This site is mostly helix, and it offers a binder little to hold. Small alanines make up much of the surface, with one exposed tyrosine, a few larger greasy side chains, and acidic residues around them. A good partner must fill shallow greasy ground closely while giving its polar and charged groups somewhere sensible to go. The target is a short-chain dehydrogenase from Bacilli, possibly just one domain of it, and the binder is a nanobody, which reaches out mainly with three variable loops, CDR1 to CDR3. Every structure and every effect on binding described here was computed, not measured, and any of them could be mistaken.

Target sequence: MMACVHDFGIIDDFTSQKNYEDYTPEKYHCISVDDDIISSLNQNLSIMKTYFHTVKNQKYGLAYCGITIIPPESLAIFYETVTSSKFFRKSDELNELASKIVQAAAEQKYMIHYGV

Starting nanobody: QVQLVESGGGLVQAGGSLRLACIASGRIDSSWFMAWFRQAPGKEREFVAAIMGSDDDAYYGESVKGRFTISRDNAKNTVYLQMNRLKPEDTAVYFCAAKDFKELSSSTGSSKNFWGQGTQVTVSS

In the starting model, the nanobody's Y59, in CDR2, hydrogen-bonded to the target's Y79 and packed against Y79, A98, S99 and V102. F101 and L104, in CDR3, covered A76 and A105, with F101 also on Y79. CDR2's D55 and D57 both formed salt bridges with the target's R89. Residues are numbered sequentially along each chain.

The first design carried Y59->M + F101->N + L104->D, and was predicted to be strongly deleterious. All three positions had packed on the target, and the model could no longer place any of them reliably. A likely reason is that asparagine and aspartate are too polar for the greasy patch that F101 and L104 had covered. The starting nanobody remained the working design.

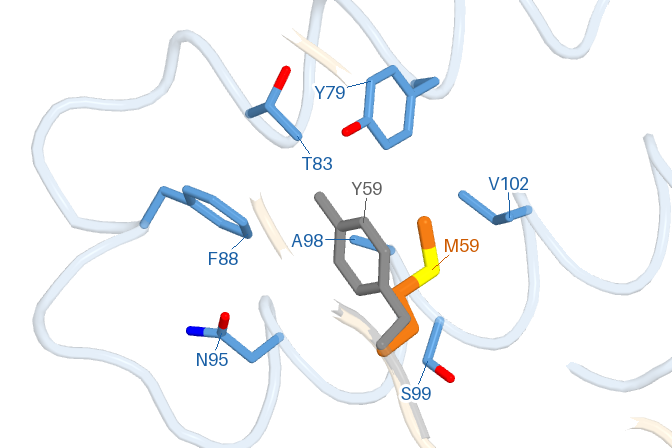
Y59->M laid onto the earlier pose, with the old side chain gray, the new one orange, and target residues including Y79, A98, S99 and V102 blue. Here and below, any dashes link polar atoms that lie close in one sampled model; some don't hold up in repeat predictions, and the text doesn't count them.

Next came D57->N + K102->R + S105->T, one swap in CDR2 and two in CDR3. Predicted affinity was higher, and this became the working design. N57 gave up the salt bridge with R89 and sat only loosely near Y79 and F88. D55 let go of R89 too, hydrogen-bonding to Y79 instead. R102 still had no steady contact, and T105 stayed at the fringe by E73. The contacts do not show which swap helped, but the R89 salt bridges seem to have been expendable.

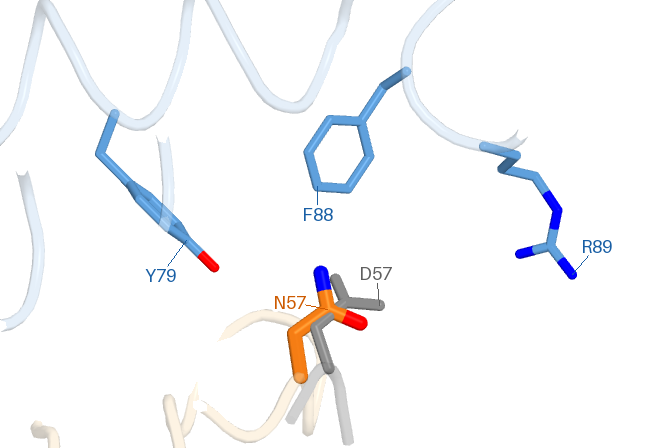
D57->N in CDR2, with the target's Y79, F88 and R89.

A50->K + L104->G + S111->Y + K112->L followed, and was predicted to diminish binding severely. L104 had been packing on P72 and A105; A50 and S111 had made only light contact, with V102 and Q108, and K112 none. None of the four new residues could be placed with confidence. Glycine has no side chain to replace leucine's greasy contact, which may be part of the trouble. The working design was unchanged.

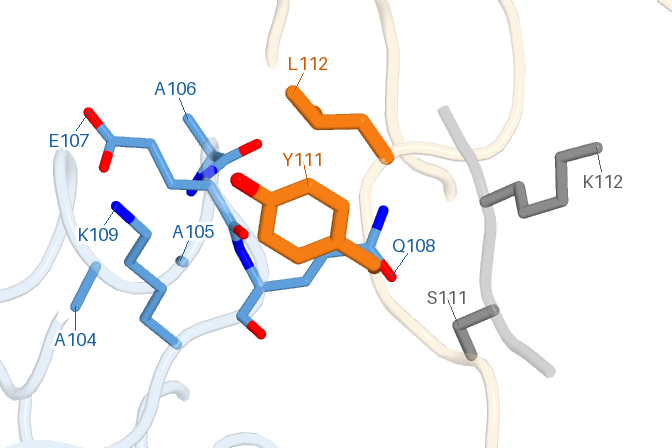
S111->Y and K112->L laid onto the earlier pose, near the target's A105, A106, E107 and Q108.

With M52->V + K99->I, predicted affinity was higher again, and both swaps were carried forward. In CDR2, V52 kept the contacts M52 had made with Y79 and V102. In CDR3, K99 had touched nothing steadily, whereas I99 packed on A106. Trading a charged side chain for a greasy one beside an alanine probably helped, though the two swaps were not separated. F101 also reached L75, and S106 packed on Y110, while D55 lost its bond to Y79.

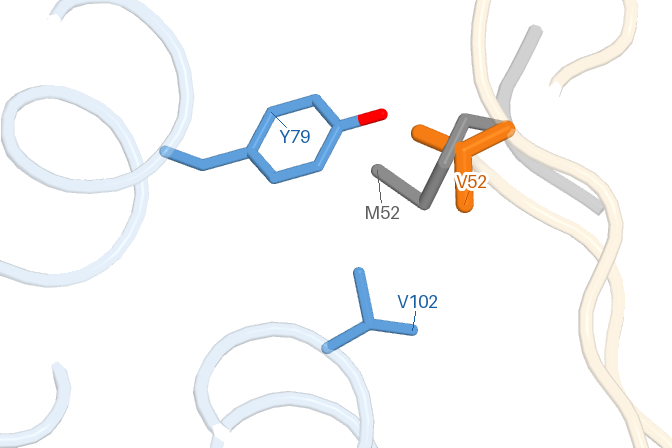
M52->V in CDR2, with the target's Y79 and V102.

The next design, Y59->V + L104->I + S106->L, was predicted to be strongly deleterious. V59 kept A98 and S99 but lost Y79 and V102, along with the hydrogen bond. I104 made only glancing contact with P72 and E73, and L106 gave up S106's packing on P72 and its hydrogen bonds to E73 and Y110. The whole pose shifted, and F33 came off A105 and A106. Valine is smaller than tyrosine and cannot hydrogen-bond through its side chain, a plausible part of the loss. The working design stood.

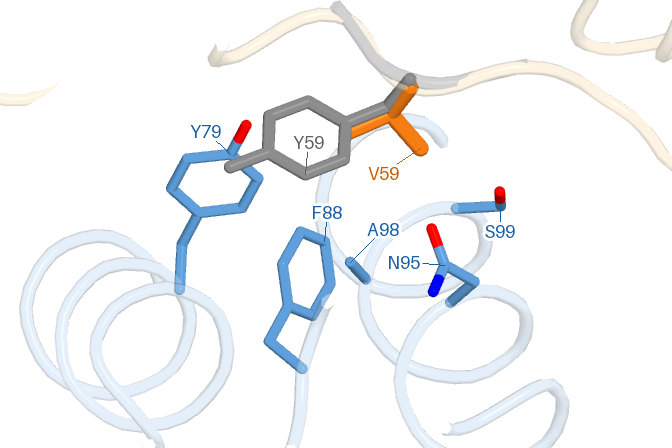
Y59->V, with the old binder laid onto the new pose, near the target's Y79, A98 and S99.

N57->L + I99->F + S111->L + N113->G was predicted to diminish binding clearly, though less drastically. L57 touched Y79 as lightly as N57 had. F99 lost I99's packing on A106, and the hydrogen bonds that S111 and N113 had made to Q108 disappeared. Neither leucine nor glycine has a side chain that can replace those bonds, which may have contributed. None of the four was kept.

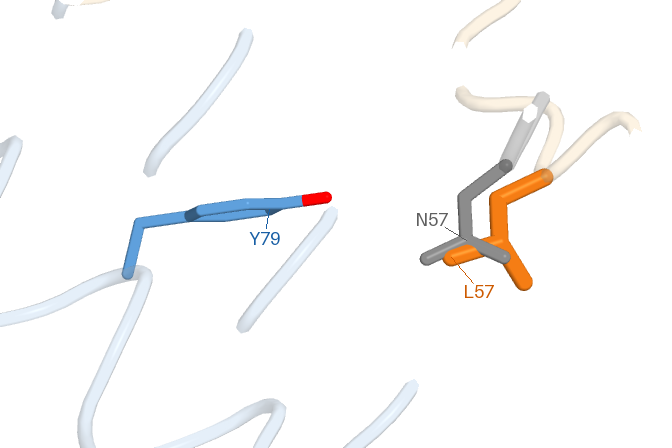
N57->L in CDR2, beside the target's Y79.

T108->D + K112->S, both in CDR3, was predicted to be neutral. Neither position had a steady contact with the target before or after, which fits the small effect. The working design did not change.

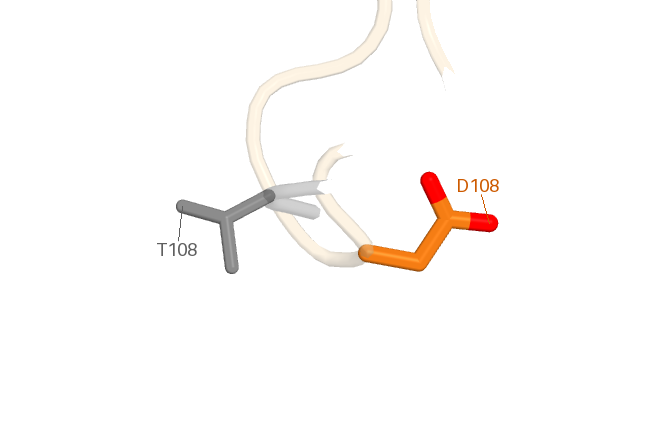
T108->D in CDR3, with no target residue close enough to be drawn.

I28->L + G53->L + T108->D + G109->T was predicted to be beneficial, and it became the working design. None of these residues, one in CDR1, one in CDR2 and two in CDR3, steadily touched the target before or after. Elsewhere, D55 regained its hydrogen bond to Y79 and packed on it, while V52 lost V102 and F37 lost E107. The contacts do not explain the gain; an indirect effect on the loops is possible but unproven.

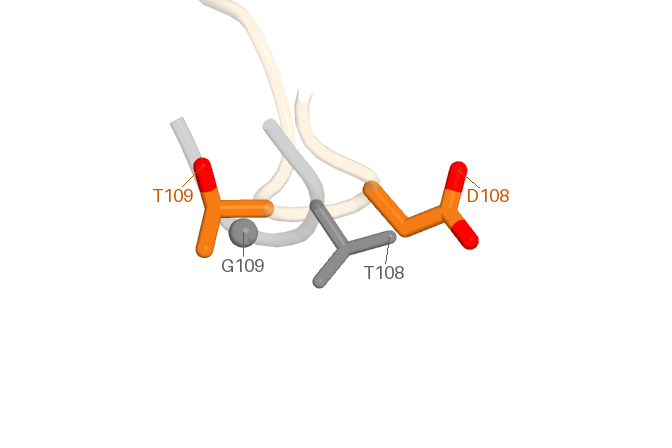
T108->D and G109->T in CDR3, with no target residue close enough to be drawn.

In D55->E + Y59->F + F101->R, the outcome was a large predicted loss. F59 held all of Y59's packing but not its hydrogen bond to Y79. E55 lost its contacts with Y79 and lay near E80, another negative charge. R101 kept only A76 of the five residues F101 had covered, and the pose shifted. Repulsion between the two acids probably did some of the harm, though the swaps cannot be separated. The working design was retained.

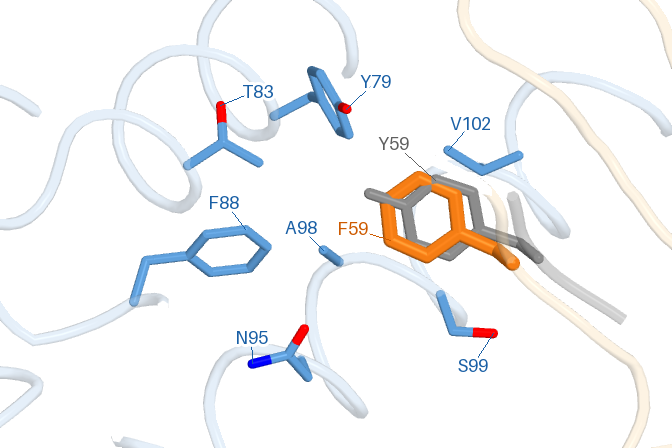
Y59->F in CDR2, with target residues including Y79, A98, S99 and V102.

V52->R + Y59->K + F101->Y was also predicted to be strongly deleterious. V52 had packed on Y79, Y59 had bonded to it and covered the helix beyond, and F101 had filled the patch from L75 to A105. No replacement could be placed with confidence. Two new positive charges on largely greasy ground are a likely problem. Nothing was carried forward.

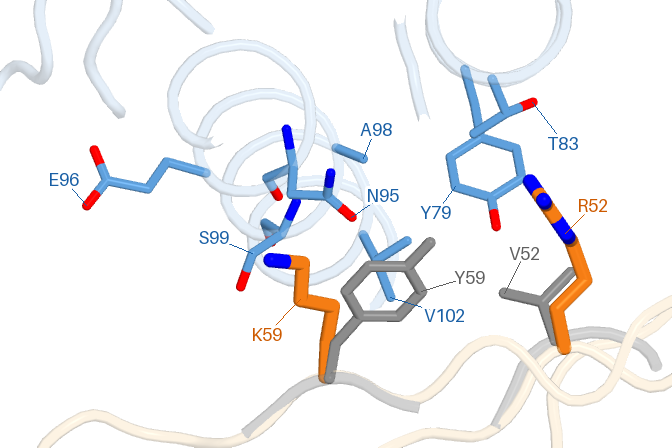
Y59->K and V52->R laid onto the earlier pose, near the target's Y79, A98, S99 and V102.

D55->N + R102->L + S106->P + K112->A came out neutral by prediction. N55 kept the hydrogen bond to Y79 but not the packing. L102 lost the salt bridge that R102 had come to make with E80, touching A76 only lightly. P106 packed on P72 and Y110 just as S106 had, and position 112 stayed free of contact. The E80 salt bridge may therefore add little, unless another swap compensated. The working design was kept.

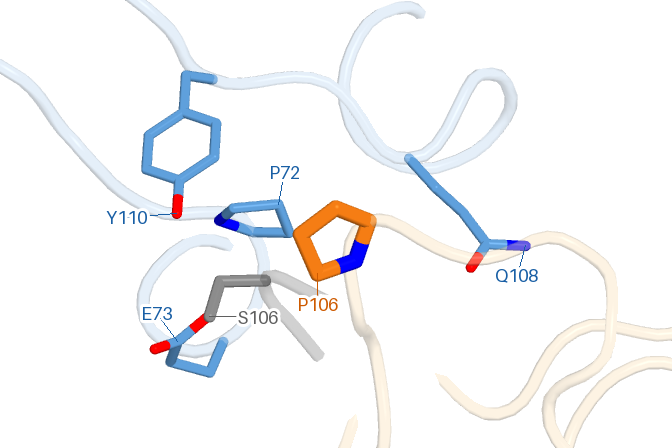
S106->P in CDR3, with the target's P72, E73, Q108 and Y110.

V52->F + N57->F + S106->P was predicted to diminish binding severely. F52 actually gained packing on V102 while keeping Y79, F57 still only brushed Y79, and P106 held its place. But D55 lost both its hydrogen bond and its packing on Y79. Two bulky aromatics in CDR2 may have crowded D55 out, since phenylalanine is much larger than valine or asparagine. The working design remained.

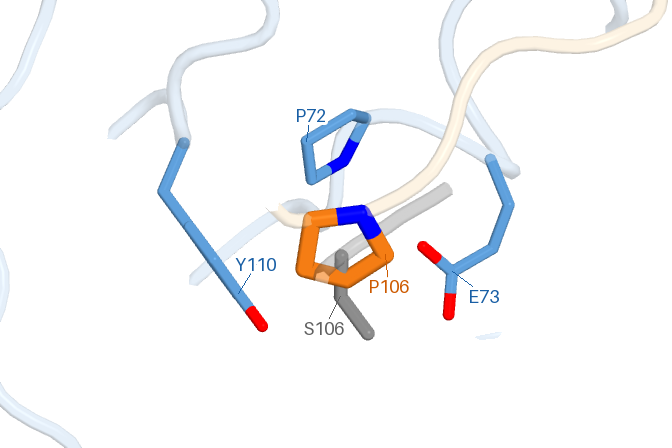
S106->P in CDR3, with the target's P72, E73 and Y110.

F33->L + Y59->K + R102->K + L104->Y brought another large predicted loss. In the working design, F33 packed on A105 and A106, Y59 on and around Y79, and L104 on P72 and A105, while R102 paired with E80. All four new side chains lacked a dependable position. Lysine cannot supply tyrosine's aromatic face, one probable contributor. The working design was not replaced.

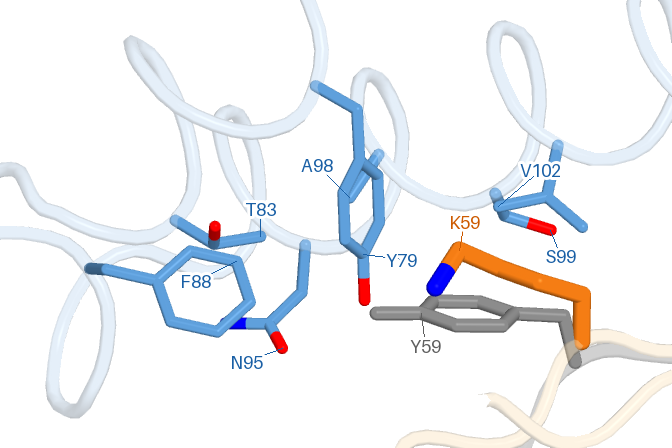
Y59->K laid onto the earlier pose, with target residues including Y79, A98, S99 and V102.

D55->N + S106->P, a smaller pairing, was predicted to be neutral. N55 again kept the hydrogen bond to Y79 without the packing, and P106 again covered P72 and Y110. T105 gained a hydrogen bond from its backbone to Q108. Asparagine is polar like aspartate, which may be why the charge at 55 seemed unnecessary. The working design stayed in place.

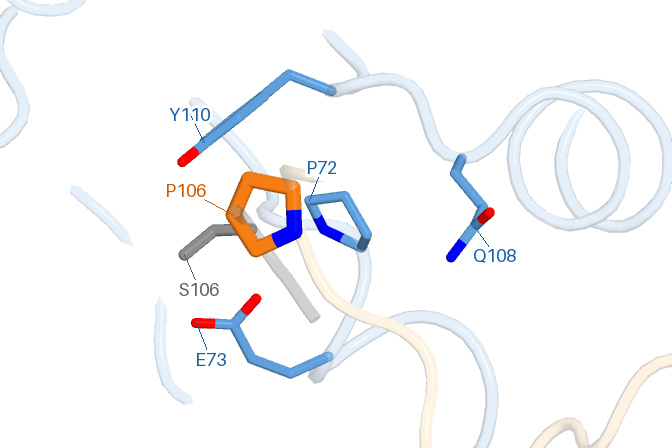
S106->P in CDR3, with the target's P72, E73, Q108 and Y110.

N57->S + F101->I + L104->E + S106->N was predicted to be strongly deleterious. I101 kept most of F101's packing, losing only V102. E104 and N106, however, had no steady contact where L104 and S106 had both packed on P72, and D55 lost its bond to Y79. A charged glutamate is a poor stand-in for leucine on a greasy surface, so it is one suspect. The working design held.

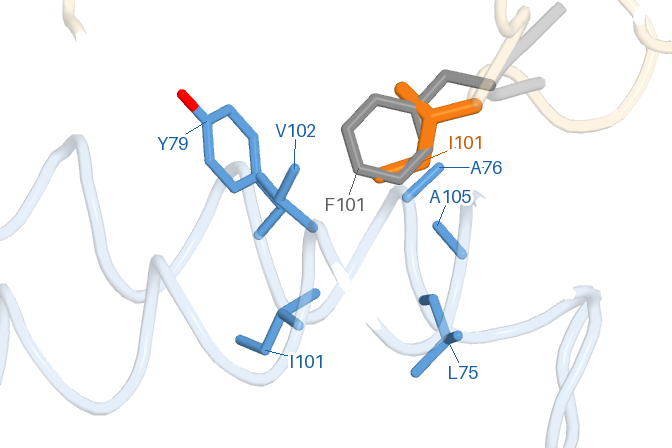
F101->I in CDR3, with target residues including L75, A76, Y79, V102 and A105.

V52->I + D55->H + S106->T was predicted to lower affinity clearly. I52 moved its packing from Y79 to V102, H55 packed on Y79 without hydrogen-bonding to it, and T106 kept Y110 but lost P72. Each swap gave up something, and the contacts do not say which mattered most. The working design was left as it was.

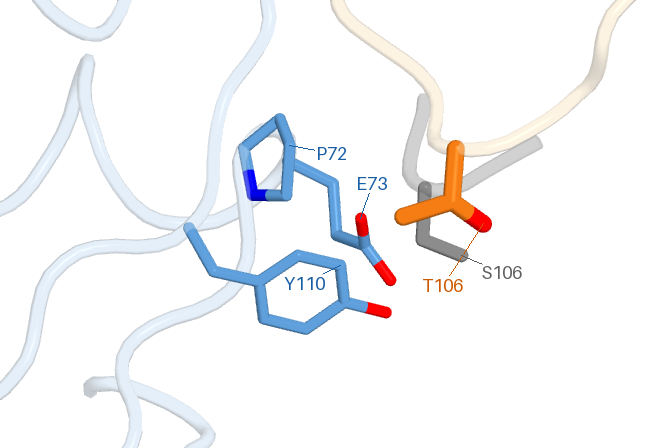
S106->T in CDR3, with the target's P72, E73 and Y110.

Y59->H + L104->M was predicted to be neutral. H59 preserved all of Y59's packing and its bond to Y79, adding another to S99. M104 kept P72 and A105 and reached Q108. Histidine is also aromatic and able to hydrogen-bond, which may explain why it was tolerated. The working design did not move.

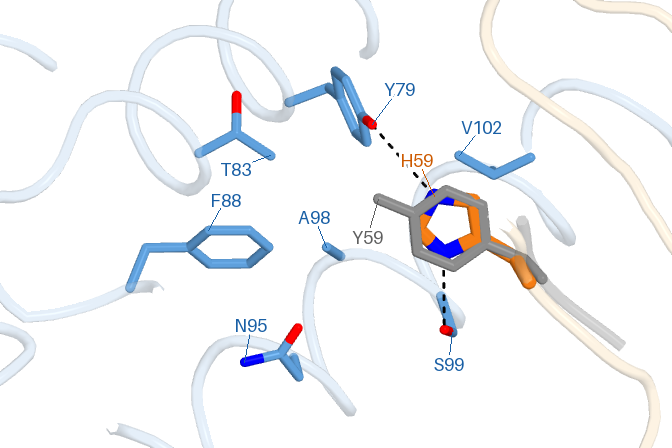
Y59->H in CDR2, with target residues including Y79, A98, S99 and V102.

The best design overall is therefore the one that took on I28->L + G53->L + T108->D + G109->T, on top of the earlier gains at 52, 57, 99, 102 and 105. It is predicted to bind far better than the starting nanobody.

Final nanobody: QVQLVESGGGLVQAGGSLRLACIASGRLDSSWFMAWFRQAPGKEREFVAAIVLSDDNAYYGESVKGRFTISRDNAKNTVYLQMNRLKPEDTAVYFCAAIDFRELTSSDTSSKNFWGQGTQVTVSS

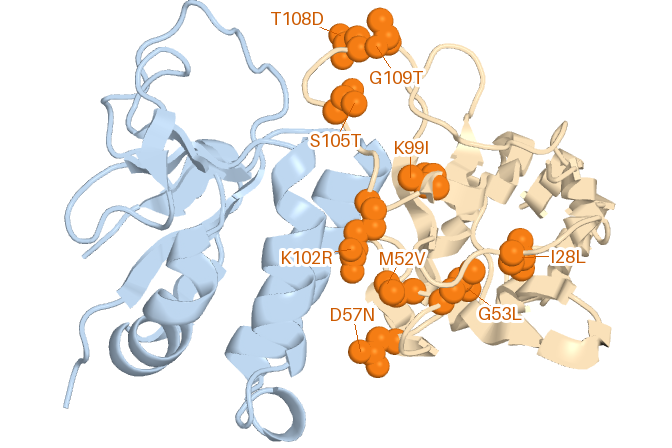
The whole final complex, target pale blue and binder pale orange, with side chains that differ from the start shown as orange spheres.

What the predictions favor is a greasy, well-filled core with polar groups at chosen points. Position 59 matters most visibly: it wants an aromatic side chain that can also hydrogen-bond to Y79. Tyrosine does this and histidine was tolerated, while methionine, valine, phenylalanine and lysine appeared only in designs that fared far worse, always beside other swaps. At 101, phenylalanine is the safe choice across L75, A76, Y79, V102 and A105; asparagine, arginine, tyrosine and isoleucine all came in heavily losing combinations. At 104, leucine or methionine suits P72 and A105. Acids, glycine, tyrosine and even isoleucine featured in large losses, so being greasy may not be enough.

Around that core, F33 is worth keeping on A105 and A106, and isoleucine at 99 adds cover on A106, where phenylalanine did not. Valine at 52 looks better than arginine or a bulky phenylalanine, though neither was tried alone. Position 55 needs a polar group that can bond to Y79: aspartate and asparagine both served, but glutamate risks meeting E80. At 57, asparagine was part of a gain, while leucine, phenylalanine and serine came only with losses. Position 106 accepts serine or proline against P72 and Y110. The salt bridge from 102 to E80 looks optional, and 108 and 112 seem forgiving of small or polar residues. Above all, avoid placing charge on the alanine-rich surface or trading away several core contacts at once.